Side-chain swaps in a nanobody against CyaY

A tryptophan lies on the β-sheet of the iron-sulfur cluster assembly protein CyaY from Neisseriales, amid valines, histidines, asparagines and charged side chains. That face is the target of a 121-residue nanobody. Every structure and outcome here is a computed prediction, untested by experiment.

Target sequence: MTESEFLNLTDGIFSRIEAAIDDAGTDADYLTNGNVLEIEFDNGSKIVVNRHTANQELWIAAKSGGYHFARSGEQWIAARDGAEFFSTLSAAIRDASGEDFQLEA

Starting nanobody: QWQLVESGGGLVQAGGSLRLSCTASGFTVSDAEFGWYRQTAGNEREWVAFIVEGDYKVDADSVEGRFTISRDNAKNTVYLQMNSLKPEDTAVYYCAAWPYDRSRGRRPEYWGQGTPVTVSS

Modelled complex:
């Protein structure tokens, strides 16, 4: 896909994440700056979601490490283990917040 | 063989500064995302700072804006500048890299051996 298509697609993904945090009432703040979405929790922990425009990948950085996801059909899949982006992010947010949270693919 | 080697740790007084270095072998630092982590006794490693594409930098709230990650492509080295150090910053500091090259069929994730930092009160 083109860089412009990638940016439009991932802008939508960032917006969905933000809306899900708002809708769930999760005790977290978020800030998007260019290719990076930061999610900060009341206990001071952060989750970073990054889009890598050159490789057309999404990245999650959490206290357990970094995870990289490539577009595969309609999904974002980690080459390492086949994990799906939204499931992985939901798990990271639950772990960081101590609250229930789910973001559907 | 891809390697990361940390250096620059040591003993420092509270309020002081240190610069940690992470020198890469086998790949170019501009071809990877980098992070610094730290580990205190009895706890899990916590992230400290990341540098991603375009030299965008993200740091943890726990470092309160006192630490800055950077990279020097000419020296193939990533740095962590640590200012206004506090005793609670005492930890072993680790450099981590996620290279973009996956042609080797391995997990693209590397860690250094760690460099200890002790901040005395």
């Amino acid at each position: 896909m083109t860089e412009s298509e990638f940016l439009n697609l991932t802008d939508g993904i960032f917006s969905r994440i933000e809306a899900a945090i708002d809708d769930a009432g999760t005790d977290a703040d978020y800030l998007t700056n260019g290719n990076v979405l930061e999610i900060e929790f009341d206990n001071g922990s952060k989750i970073v979601v990054n889009r890598h425009t050159a490789n057309q990948e999404l990245w999650i950085a959490a206290k357990s490490g970094g995870y990289h996801f490539a577009r595969s059909g309609e999904q974002w899949i980690a080459a390492r283990d086949g994990a799906e982006f939204f499931s992985t992010l939901s798990a990271a947010i639950r772990d960081a917040s101590g609250e229930d949270f789910q973001l559907e693919a | 063989q891809w390697q990361l080697v940390e250096s620059g740790g040591g003993l420092v007084q509270a309020g002081g500064s240190l610069r940690l270095s992470c020198t890469a072998s086998g790949f170019t630092v501009s071809d990877a995302e980098f992070g610094w982590y730290r580990q205190t006794a009895g706890n899990e490693r916590e992230w400290v700072a990341f540098i991603v594409e375009g030299d965008y930098k993200v740091d943890a709230d726990s470092v309160e804006g006192r630490f800055t990650i950077s990279r020097d492509n000419a020296k193939n080295t990533v740095y962590l500048q640590m200012n206004s150090l506090k005793p609670e910053d005492t930890a072993v500091y680790y450099c981590a890299a996620w290279p973009y090259d996956r042609s080797r069929g391995r997990r693209p994730e590397y860690w250094g051996q760690g460099t200890p930092v002790t901040v005395s009160s």

Numbering runs sequentially along each chain, not by an antibody scheme. At the start, the target's tryptophan, Trp59, meets binder residues from CDR1, CDR2 and CDR3. Each round makes one swap in the current lead, the best binder so far.

Round 1. Problem: What does Arg102Asp, a charge reversal in CDR3, do to the starting design? Solution: The variant scores far above it and becomes the current lead. Neither side chain keeps a steady contact with the target, so direct contacts do not explain the gain. Elsewhere, binder Glu33 settles against target His68, binder Tyr37 hydrogen-bonds to the backbone of target Ala62, and binder Trp98 trades target His68 for Gly65. The effect may be indirect, through loop shape or overall charge.

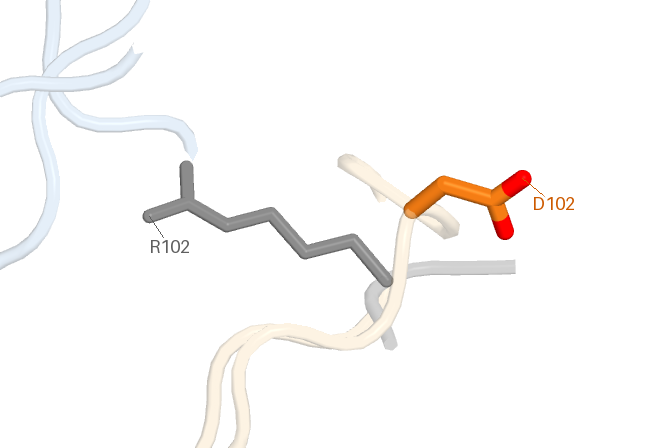
Arg102Asp, with the old binder laid onto the new pose, the old side chain gray and the new one orange; target residues, blue in other close-ups, are too distant to be drawn. Each close-up shows one of several predicted models, with close polar atoms joined by dashes; the text counts only contacts that most of the models share.

Round 2. Problem: How does Glu33Asp, a shorter acid in CDR1, fare? Solution: It underperforms badly in silico. Glutamate hydrogen-bonds to target Asn50 and His68 and rests against Trp59, whereas aspartate only grazes these residues and His52. Binder Trp98 also loses its hydrogen bond to the backbone of target Gly66. With the charge unchanged, reach is the likely difference.

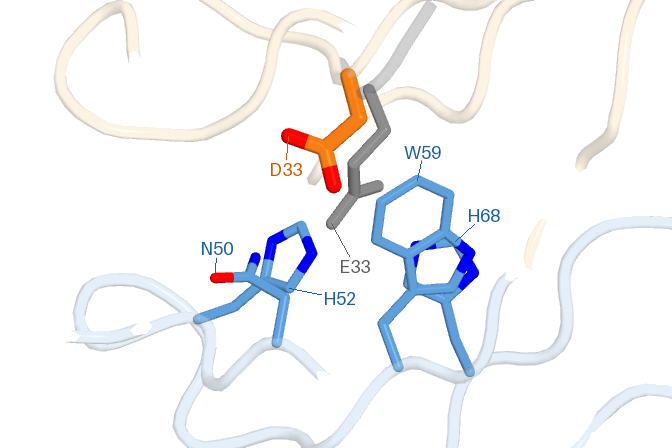
Glu33Asp with target Asn50, His52, Trp59 and His68.

Round 3. Problem: What follows from Tyr56Trp in CDR2? Solution: The swap is predicted to weaken binding greatly. Tyrosine lies against target Asn33 and Val36 and hydrogen-bonds to Glu38. The tryptophan variant cannot be placed reliably on the target, so its contacts are unknown. Added bulk or the missing hydroxyl could be responsible.

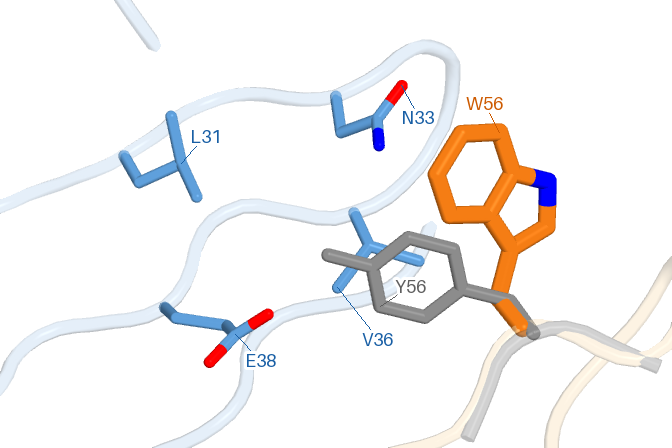
Tyr56Trp, laid onto the earlier pose, with target Leu31, Asn33, Val36 and Glu38.

Round 4. Problem: How does Asp102Tyr, an aromatic ring in CDR3, compare? Solution: It scores far below the current lead, so Asp102 stays. The aspartate has no lasting target contact to lose, and the variant yields no trustworthy complex. Since both arginine and tyrosine do much worse here, a small or acidic residue may suit the loop.

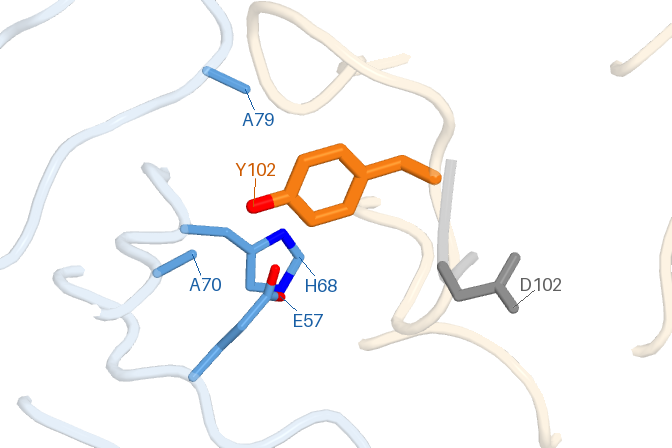
Asp102Tyr, laid onto the earlier pose, with target Glu57, His68, Ala70 and Ala79.

Round 5. Problem: What happens when Glu33Arg reverses a charge in CDR1? Solution: The variant is expected to be a much weaker binder. Glutamate hydrogen-bonds to target Asn50 and His68 beside Trp59, but with arginine the binder's placement becomes uncertain. Arginine is longer and donates hydrogen bonds where glutamate accepts them, which probably mismatches these partners.

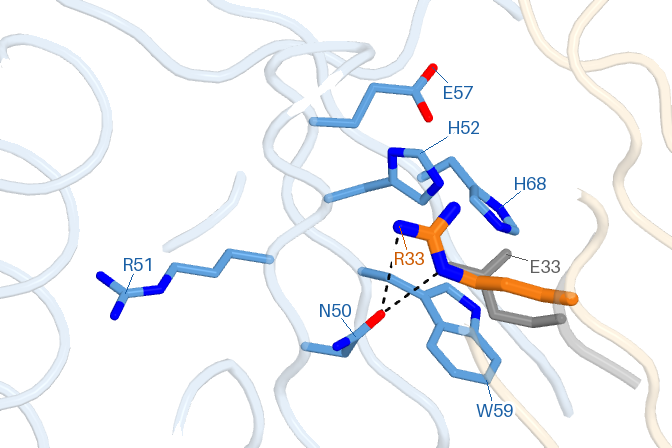
Glu33Arg with target Asn50, Arg51, His52, Glu57, Trp59 and His68.

Round 6. Problem: What comes of Phe50Ile, a branched side chain for a ring in CDR2? Solution: It outperforms the current lead in silico and is carried forward with Asp102. Phenylalanine touches target Trp59 and Ala61, while isoleucine touches Trp59 and Val48. In the binder's framework, Glu46 now meets target Lys63, and the Trp47 backbone hydrogen-bonds to that lysine's backbone. Binder Tyr37 exchanges its bond to target Ala62 for contact with Ser64. The smaller side chain may let the framework settle against this target loop.

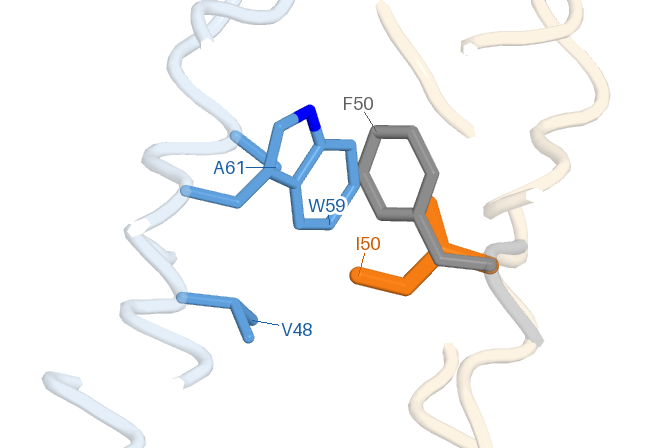
Phe50Ile with target Val48, Trp59 and Ala61.

Round 7. Problem: Where does Arg107Tyr in CDR3 place the design? Solution: It scores below the current lead. Arginine lies along target Glu57 and His68 and forms a salt bridge with Glu57. Tyrosine keeps those neighbours and adds Ala79, but offers Glu57 a neutral hydrogen bond, probably a poorer match for an acid. The recently gained framework contacts with target Lys63 also disappear.

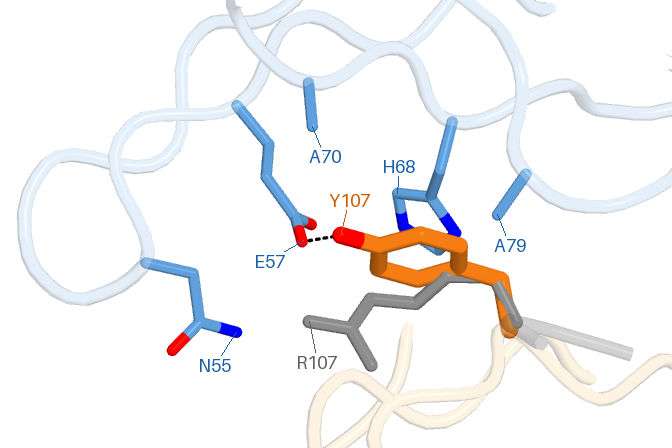
Arg107Tyr with target Asn55, Glu57, His68, Ala70 and Ala79.

Round 8. Problem: What about Arg106Phe, next door in CDR3? Solution: Predicted binding is about the same, and the current lead keeps Arg106. Arginine only brushes target Ala79 and Arg80, and phenylalanine finds no consistent partner. This position seems to lie at the rim, where even a sharp change in chemistry can matter little.

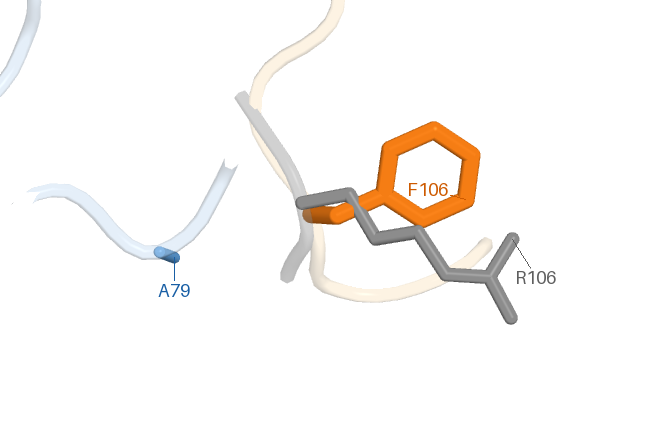
Arg106Phe with target Ala79.

Round 9. Problem: How does Glu33Leu, a hydrophobic swap in CDR1, perform? Solution: It is predicted to weaken binding sharply. Leucine still touches target Trp59 but cannot make glutamate's hydrogen bond to His68, and framework contacts with target Lys63 and Ser64 fall away. Covering the tryptophan is apparently only part of this position's role.

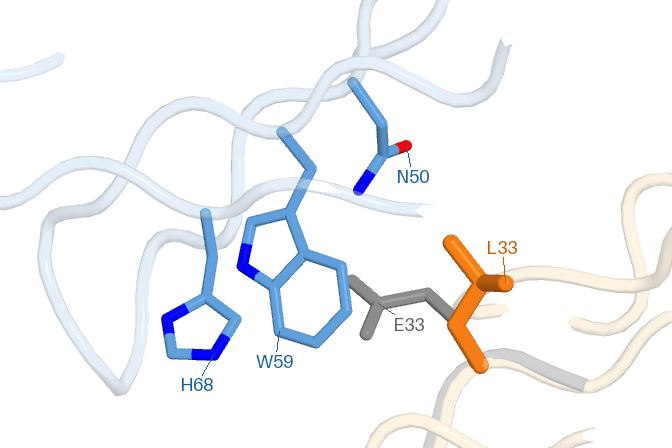
Glu33Leu with target Asn50, Trp59 and His68.

Round 10. Problem: What is the effect of Trp98Gln in CDR3? Solution: The variant underperforms by a wide margin in silico. The binder's tryptophan spreads over target Trp59, Gly65 and Gly66 and hydrogen-bonds to the Gly66 backbone. No dependable pose emerges with glutamine. Glycines leave the backbone open to a broad, flat ring, and a flexible amide probably cannot cover the same surface.

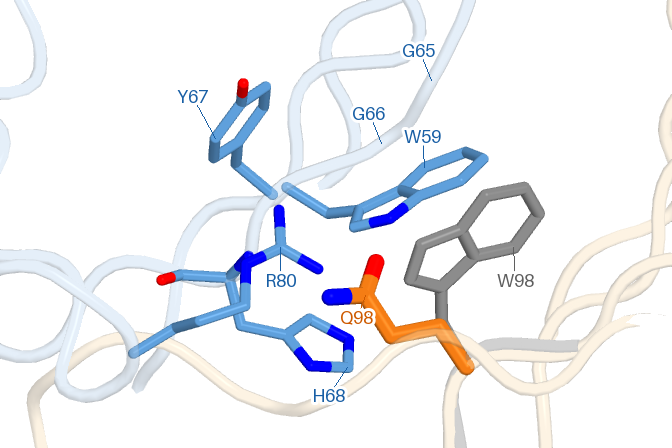
Trp98Gln, laid onto the earlier pose, with target Trp59, Gly65, Gly66, Tyr67, His68 and Arg80.

Round 11. Problem: How does the design respond to Ile50Tyr in CDR2? Solution: It scores far below the current lead. Tyrosine keeps target Trp59 but contacts Ala61 in place of Val48, as phenylalanine does. Binder Tyr37 and Glu46 lose touch with target Ser64 and Lys63, respectively. Both aromatic residues trail isoleucine, suggesting that a ring here hinders the framework's fit.

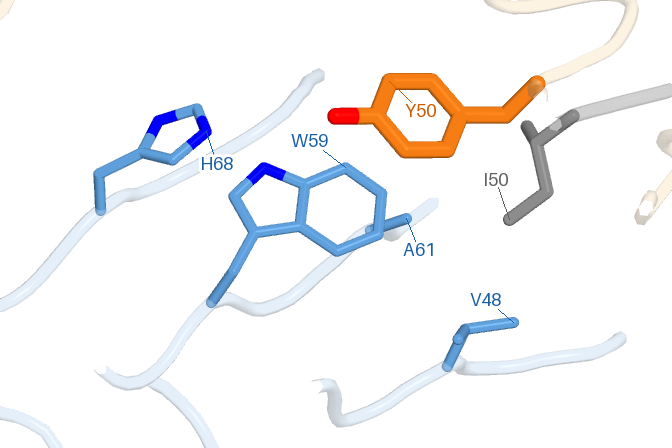
Ile50Tyr with target Val48, Trp59, Ala61 and His68.

Round 12. Problem: What does Glu33Asp do in CDR1 now that the binder carries Ile50? Solution: Again, a much weaker binder is expected. Aspartate touches target Trp59 this time, but hydrogen-bonds to His52 instead of His68. Binder Asp61 also loses a salt bridge to target Lys46. The new histidine partner does not appear to substitute for the one glutamate reaches.

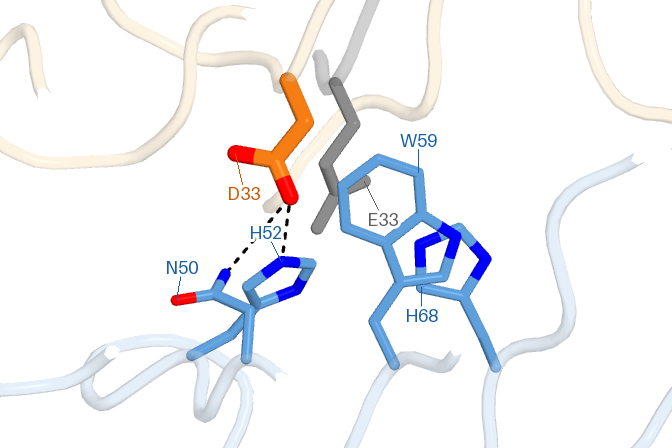
Glu33Asp with target Asn50, His52, Trp59 and His68.

Round 13. Problem: What changes with Tyr100His, a smaller ring in CDR3? Solution: The variant scores about level with the current lead, and Tyr100 stays. Both residues touch target His52 and make a backbone hydrogen bond to Asn55. Histidine adds side contacts with target Asn55 and His68 and a hydrogen bond to Glu57, while binder Glu53 gains a bond to target His52. Extra contacts need not bring a better prediction.

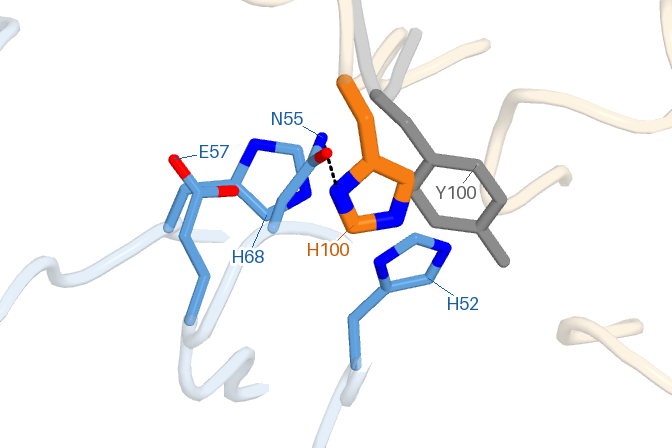
Tyr100His with target His52, Asn55, Glu57 and His68.

Round 14. Problem: How does Arg107Leu in CDR3 turn out? Solution: In silico, it underperforms heavily. Leucine has no stable target contact, giving up arginine's salt bridge to target Glu57 and its contact with His68. Binder Tyr100 also loses its backbone bond to target Asn55. The order of arginine, then tyrosine, then leucine suggests that this position rewards reaching Glu57, preferably with a positive charge.

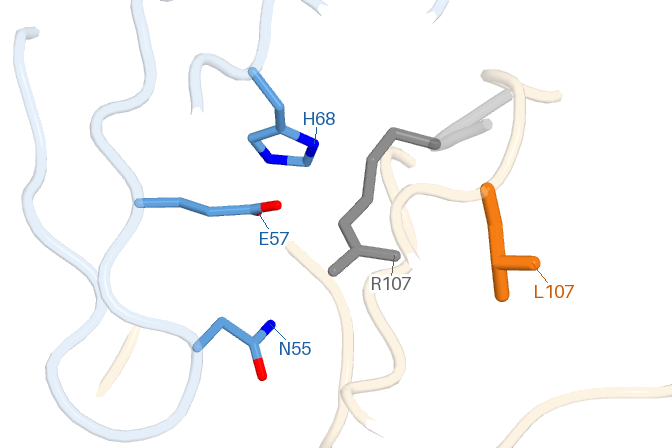
Arg107Leu with target Asn55, Glu57 and His68.

Round 15. Problem: What results when Val52Thr replaces a methyl with a hydroxyl in CDR2? Solution: The swap is predicted to strengthen binding and joins the current lead. Valine touches target Asn50 and Trp59, while threonine keeps only Asn50. Binder Asp31 gains a hydrogen bond to target His52, and binder Tyr100 leans on target Asn55 and Glu57 while losing its backbone bond to Asn55. A polar group may suit the neighbouring asparagine, although threonine shows no hydrogen bond to the target and the gain could be indirect.

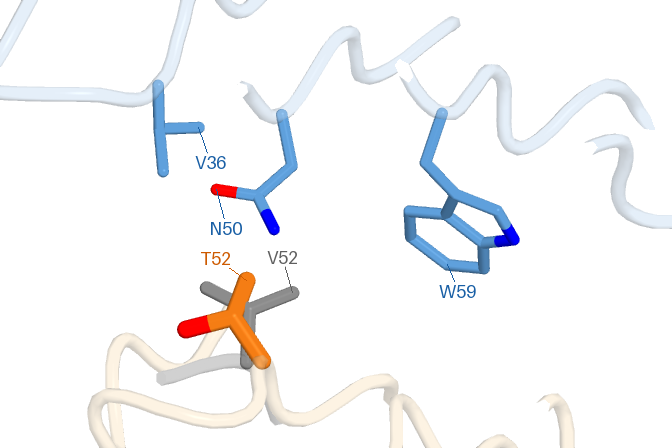
Val52Thr with target Val36, Asn50 and Trp59.

Round 16. Problem: What does Tyr56Asn, a short amide in CDR2, produce? Solution: The variant scores far below the current lead. Tyrosine spans target Asn33, Val36 and Glu38 and hydrogen-bonds to Glu38, whereas asparagine holds none of them. Framework contacts with target Ala62 and Lys63 are lost too. As tryptophan also fares poorly, the site probably favors tyrosine's particular combination of ring size and hydroxyl.

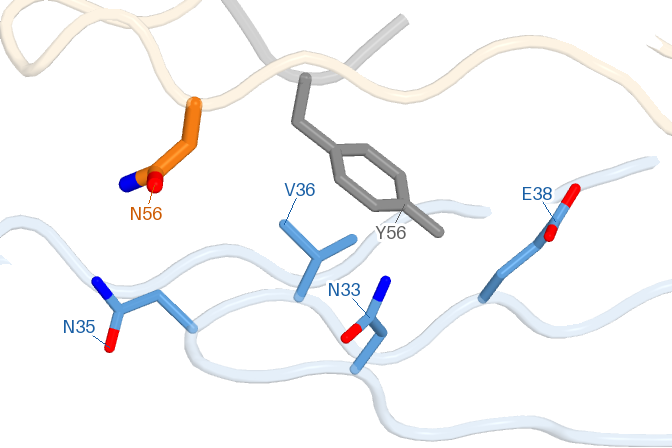
Tyr56Asn with target Asn33, Asn35, Val36 and Glu38.

The best design overall carries Phe50Ile, Val52Thr and Arg102Asp. It scores far above the start, and its interface is predicted with confidence.

Final nanobody: QWQLVESGGGLVQAGGSLRLSCTASGFTVSDAEFGWYRQTAGNEREWVAIITEGDYKVDADSVEGRFTISRDNAKNTVYLQMNSLKPEDTAVYYCAAWPYDDSRGRRPEYWGQGTPVTVSS

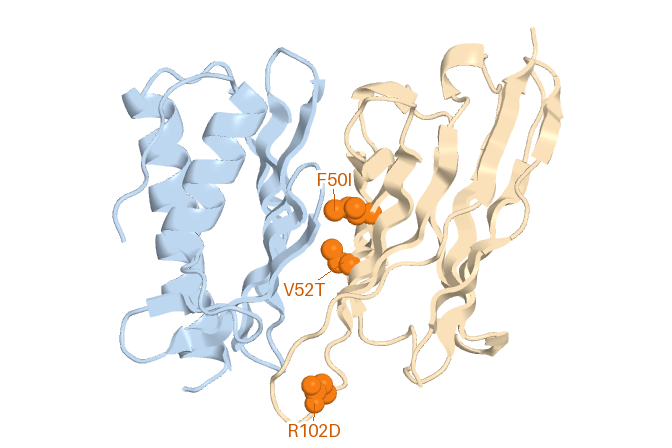
The whole final complex, with the target pale blue, the binder pale orange and the side chains changed by Phe50Ile, Val52Thr and Arg102Asp as orange spheres.

The predictions favor a binder that surrounds target Trp59 and matches the polar residues around it. Binder position 33 calls for glutamate, long enough to hydrogen-bond to target Asn50 and His68. Position 98 suits tryptophan, lying over target Gly65 and Gly66, and position 50 suits the branched, aliphatic isoleucine against target Val48 and Trp59. Farther out, the favored residues are tyrosine at 56, bonded to target Glu38, and arginine at 107, paired with target Glu57. Threonine is preferred to valine at 52, and aspartate is preferred at 102 despite having no steady target partner.

The modelled binder tolerates histidine at 100 and phenylalanine at 106. By these predictions, the swaps to avoid are a shorter, hydrophobic or positive residue at 33, an aromatic ring at 50, a bulkier or much smaller residue at 56, loss of the ring at 98, arginine or tyrosine at 102, and an uncharged side chain at 107.